# Side-chain swaps in a nanobody against a Riemerella protein

The target was the Por secretion system C-terminal sorting domain-containing protein of Riemerella columbipharyngis, possibly a single domain of it.

Target sequence: MGQHIPSKSAVLLNNDPPVLMAYPNPAKDIIMLKANDPSIKIKNISFYSIIGVKAMELTVNQTYVEARLDRLQPGKYLVRYTLSDNTQSVKQIIKQ

Starting nanobody, numbered sequentially along the chain: EVQLVESGGGLVQAGGSLRLSCVASGITLSRKFTAWYRQPPGNERDWVATILDSSTYYADSVKGRFTVSRDNAKNTLYLQMNSLEPEDTATYYCWDLLAMIWGQGTLVTVSS

All structures and binding effects described here were computed, and none was measured.

## K32T

There was reason to expect that K32T made binding stronger, and this design became the running best. Binder position 32, in CDR1, had no steady contact with the target as either lysine or threonine. The swap removed a long, positively charged side chain, but the contacts did not explain the gain.

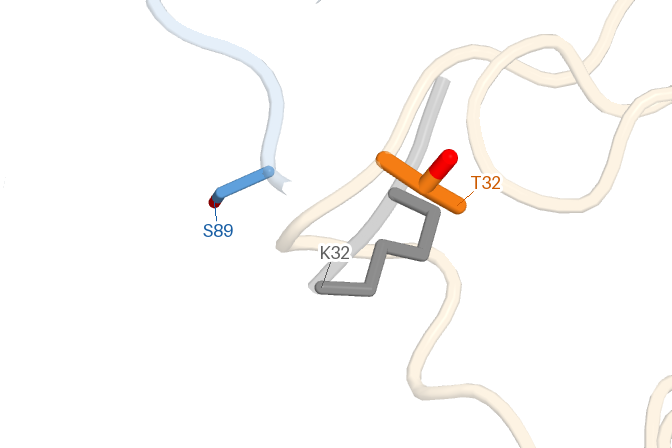
K32T near target S89, with the old side chain in gray, the new one in orange and target residues in blue. Dashes in these pictures mark polar contacts in a single prediction; the text goes by what most predictions agree on, which may be fewer bonds.

## W95S

Grafting W95S onto the running best greatly loosened its predicted grip. The tryptophan, in CDR3, had only grazed target Y48 and G52, and serine made no steady contact. So large a penalty suggested that the bulky ring also supported the binder's own structure.

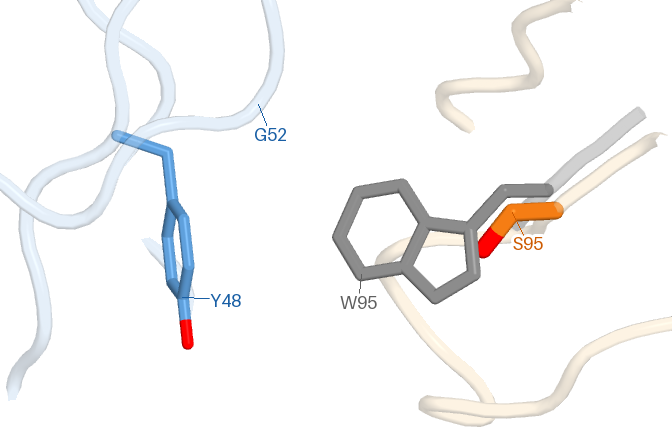
W95S with target Y48 and G52.

## Y57M

The predicted effect of Y57M on binding was negative. In CDR2, the tyrosine had rested against I50, a hydrophobic loop residue of the target, and methionine kept that contact. A flexible chain may have covered the isoleucine less well than a flat, rigid ring.

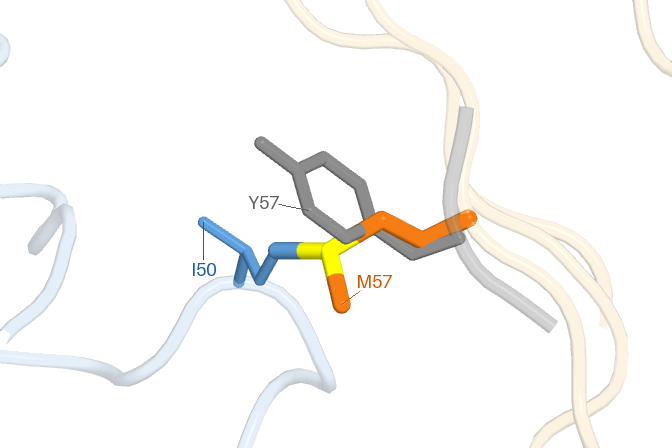
Y57M with target I50.

## L52E

There was reason to expect that L52E weakened binding. This CDR2 leucine had nestled against target K76, L78 and Q92. Glutamate formed a salt bridge with K76 and a hydrogen bond to Q92, but left L78, and binder D53 lost its own hydrogen bond to Q92. Polar groups must shed water to pair up, so the new bonds probably did not repay what was lost.

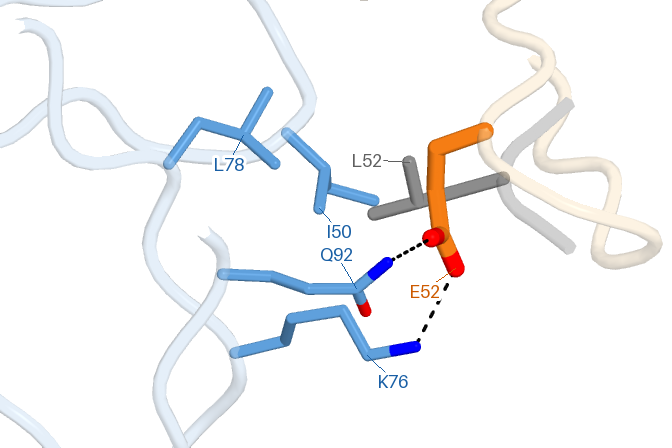
L52E with target I50, K76, L78 and Q92.

## L52F

Adding L52F to the running best loosened its modelled grip. Phenylalanine kept target L78 and Q92 and reached V90, while contact with target K76 passed to binder Y57. The hydrogen bond from binder D53 to target Q92 disappeared again. Since a charged and an aromatic replacement both broke it, leucine's shape may have helped position its neighbor.

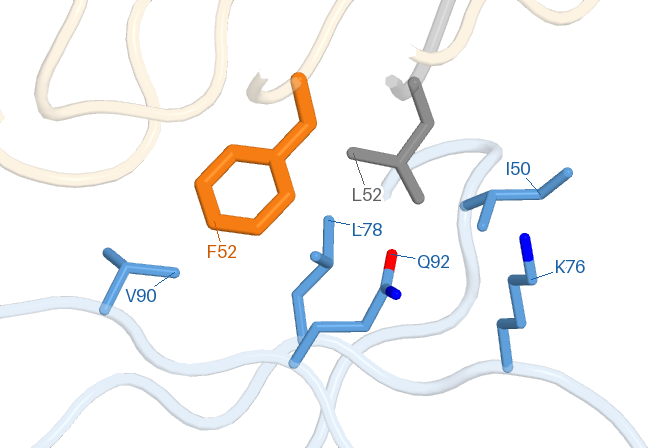
L52F with target I50, K76, L78, V90 and Q92.

## Y57L

The computed effect of Y57L on binding was negative. Leucine lay against target I50, as tyrosine and methionine had. Hydrophobic contact alone was apparently not enough here, which pointed to a role for tyrosine's ring or hydroxyl.

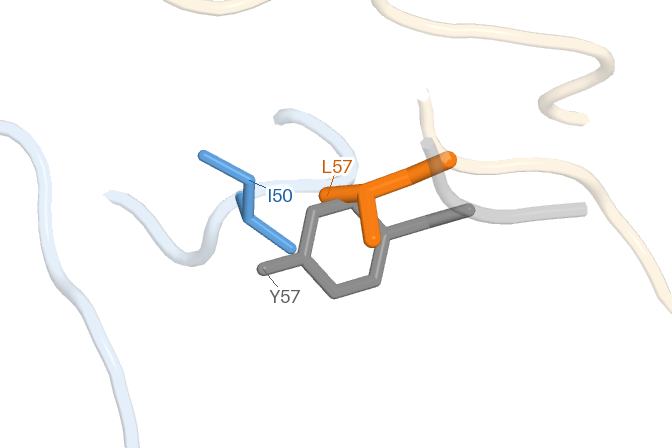
Y57L with target I50.

## Y57K

Y57K was expected to make binding much weaker. Lysine still touched target I50, but it brought a positive charge to a hydrophobic spot not far from target K76. That mismatch could explain why it fared worse than the uncharged methionine and leucine.

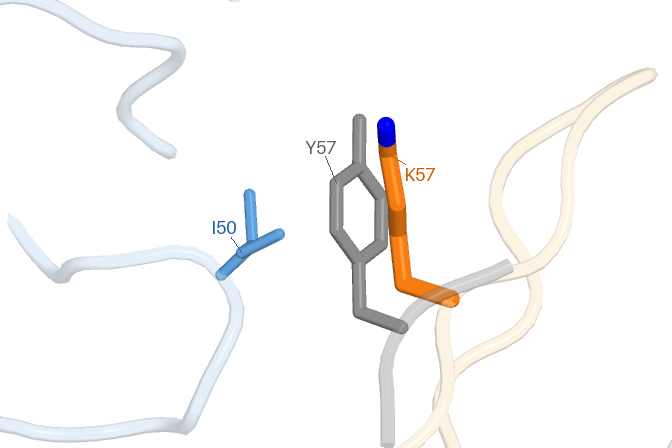
Y57K with target I50.

## T50K

Grafting T50K onto the running best sharply loosened its predicted grip. Binder T50, in CDR2, had formed a hydrogen bond to the backbone of target I50. With lysine, no reliable binding arrangement emerged. A long, charged side chain probably could not fit where the short threonine had met the target's loop.

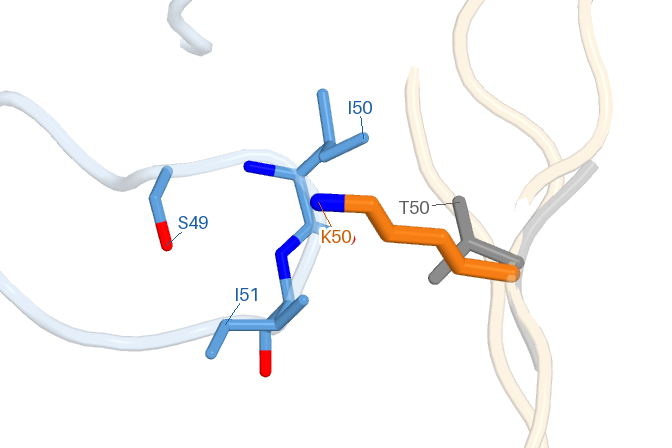
T50K laid onto the earlier design's pose, with target S49, I50 and I51.

## Y57E

The predicted effect of Y57E was strongly negative. Glutamate kept contact with target I50 and made a salt bridge with target K76, but the binder shifted. In its framework, Y37 gained contact with target I51 and a hydrogen bond to the backbone of target G52, while W47 met target I50. Meanwhile, binder L52 left target L78, and binder D53 lost its bond to target Q92.

Either sign of charge had now fared badly at position 57, so repulsion from target K76 could not be the whole explanation.

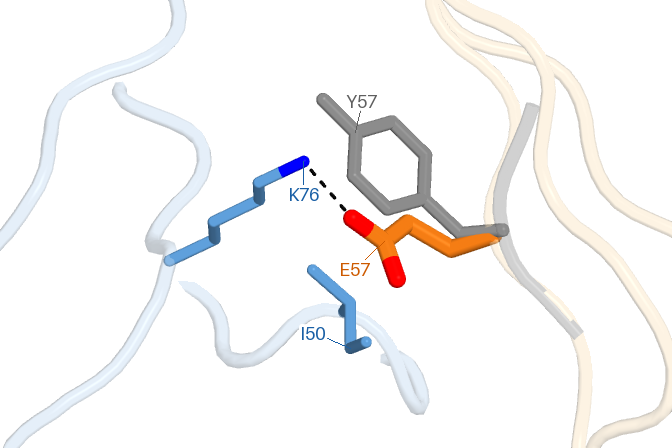
Y57E with target I50 and K76, the old binder laid onto the new pose.

## L97N

There was reason to expect that L97N made binding far weaker. This CDR3 leucine had sat among Y48, L78, R80 and V90 on the target's strands, with its backbone hydrogen-bonded to R80. With asparagine, the binder could not be placed with confidence. A polar amide was probably a poor match for this largely nonpolar patch.

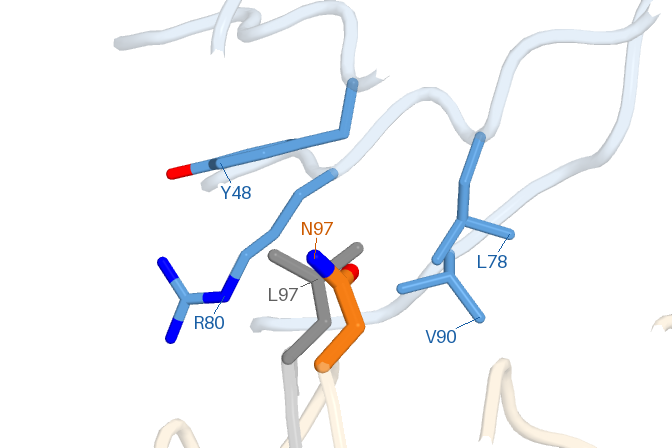
L97N with target Y48, L78, R80 and V90.

## A99H

Adding A99H to the running best greatly loosened its computed grip. Neither alanine nor histidine touched the target steadily, so the contacts offered no explanation. The larger residue may have altered the shape of CDR3.

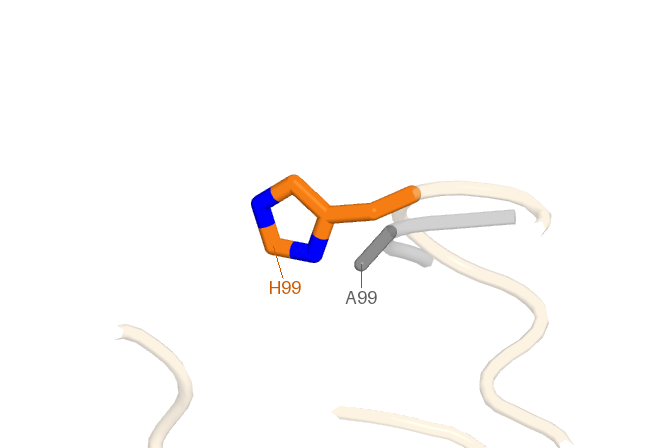
A99H, with no target residue close enough to be drawn.

## L97V

The modelled effect of L97V was strongly negative. Valine kept target Y48 and V90 and the backbone hydrogen bond to R80, but no longer nestled against L78 or R80. It is hydrophobic like leucine but one carbon shorter, so reach seemed to matter as well as chemistry.

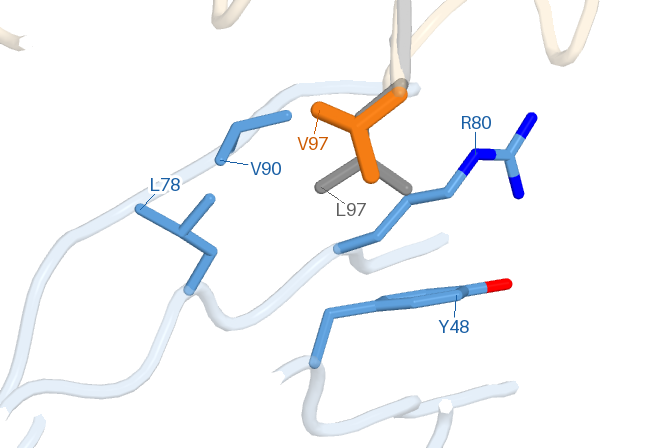
L97V with target Y48, L78, R80 and V90.

## L98F

L98F was expected to weaken binding considerably. The CDR3 leucine had lain along target Q88, S89 and V90, with a backbone hydrogen bond to target R80. Phenylalanine kept all of this except the Q88 contact. That modest change hardly accounted for the penalty, and the rigid ring may have been awkward to accommodate.

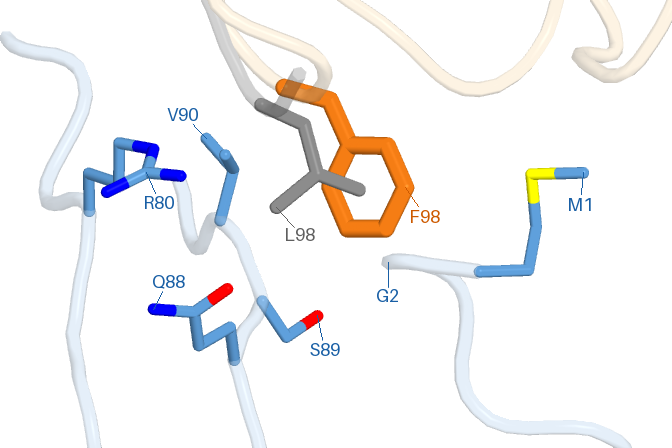
L98F with target M1, G2, R80, Q88, S89 and V90.

## L97Q

Grafting L97Q onto the running best severely loosened its predicted grip. No trustworthy pose replaced the one in which leucine had met target Y48, L78, R80 and V90. Glutamine has the length that valine lacked, but it is polar. Together with asparagine, these swaps suggested that the site needed both reach and hydrophobicity.

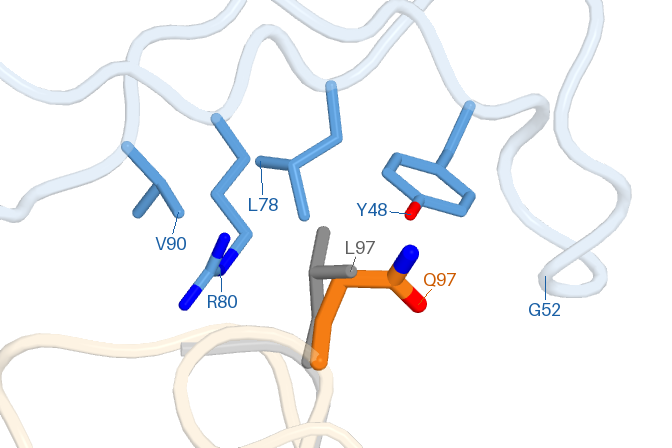
L97Q with target Y48, G52, L78, R80 and V90.

## Y57W

The computed effect of Y57W was strongly negative. Tryptophan retained target I50 and also touched target K76, so a wider contact did not mean a better design. Its larger ring system may have fitted poorly. With aliphatic, charged and larger aromatic replacements all faring worse, the preference appeared specific to tyrosine among the residues tried.

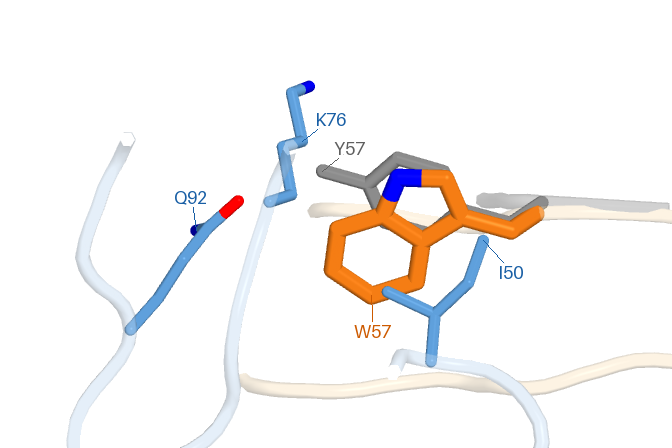
Y57W with target I50, K76 and Q92, the old binder laid onto the new pose.

## L98Y

There was reason to expect that L98Y made binding much weaker. Like phenylalanine, tyrosine kept target S89 and V90 and the backbone bond to R80, and lost Q88. The added hydroxyl brought no rescue, which suggested that the ring itself was the difficulty.

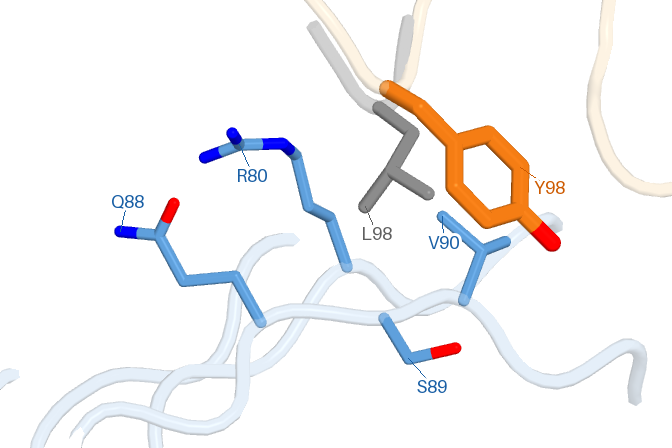
L98Y with target R80, Q88, S89 and V90.

## L98Q

Grafting L98Q onto the running best improved its predicted grip, and the design carrying K32T+L98Q took its place. Glutamine kept the backbone hydrogen bond to target R80 and the contact with S89, but gave up Q88 and V90. Losing Q88 was therefore unlikely to be what had hurt the aromatic designs.

No new contact explained the gain. A flexible, polar side chain may simply have suited this polar stretch of the target, where it could remain partly in water.

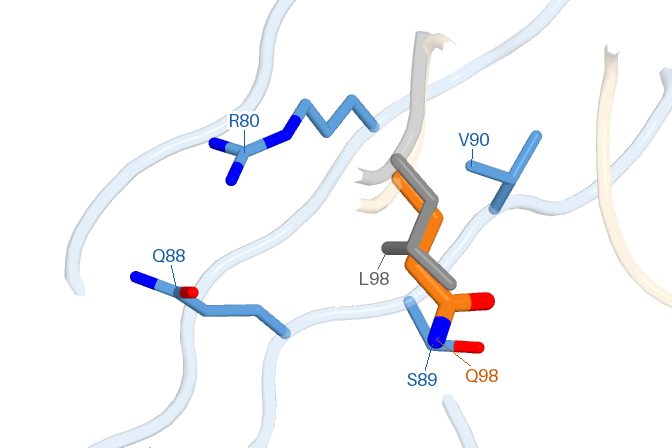
L98Q with target R80, Q88, S89 and V90.

## L97V alongside Q98

The predicted effect of L97V on the new running best was again strongly negative. Leucine had still contacted target Y48, L78, R80 and V90, and this time valine left the binder without a dependable pose. The shorter side chain seemed inadequate with either neighbor at binder position 98.

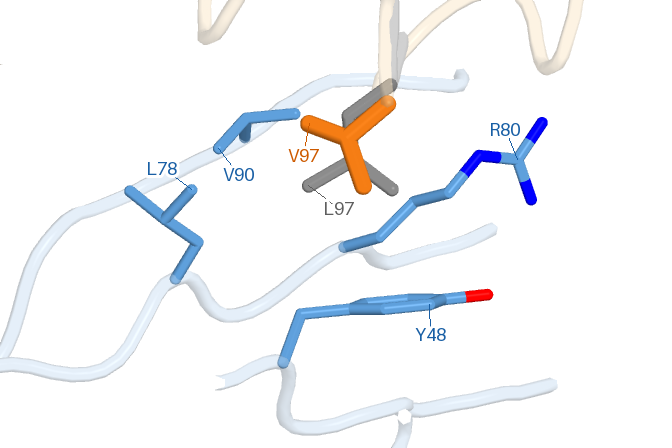
L97V with target Y48, L78, R80 and V90.

## The resulting design

The best design overall carried K32T+L98Q. It was predicted to bind better than the starting nanobody, and its interface was modelled with moderate confidence.

Final sequence: EVQLVESGGGLVQAGGSLRLSCVASGITLSRTFTAWYRQPPGNERDWVATILDSSTYYADSVKGRFTVSRDNAKNTLYLQMNSLEPEDTATYYCWDLQAMIWGQGTLVTVSS

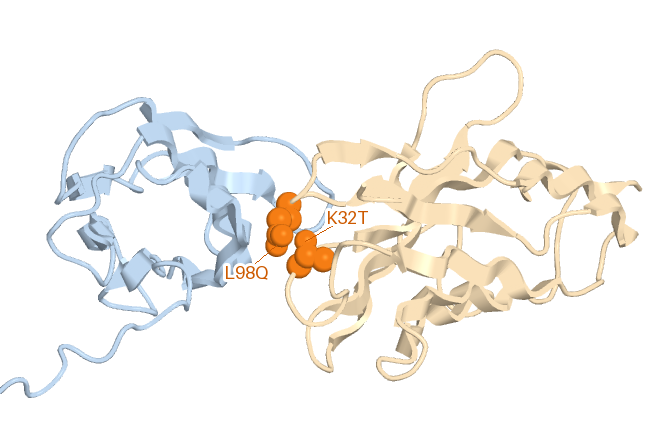
The whole final complex, with the target in pale blue, the binder in pale orange and the side chains that differ from the start as orange spheres.

## What this target wants from a binder

On the target's strands, the predictions favored leucine at binder position 97, filling the patch formed by Y48, L78, R80 and V90. The backbones of binder residues 97 and 98 both hydrogen-bonded to R80, and glutamine was the preferred side chain at 98. Binder W95 was worth keeping beside target Y48, as was binder L52 against target K76, L78 and Q92, with binder D53 bonded to Q92.

At the target's I50–G52 loop, they favored binder T50, small and hydrogen-bonded to the backbone, and binder Y57 against target I50. Binder F33, Y37, W47 and M100 also contributed contacts but were never varied. Away from direct contact, threonine was preferred to lysine at binder position 32, and alanine to histidine at 99.

The predictions argued against shorter or polar side chains at binder position 97, aromatic rings at 98, serine at 95, lysine at 50 and every replacement tried at 52 and 57. Salt bridges to target K76 did not make up for disturbed packing, and a good fit appeared to matter more than additional contacts.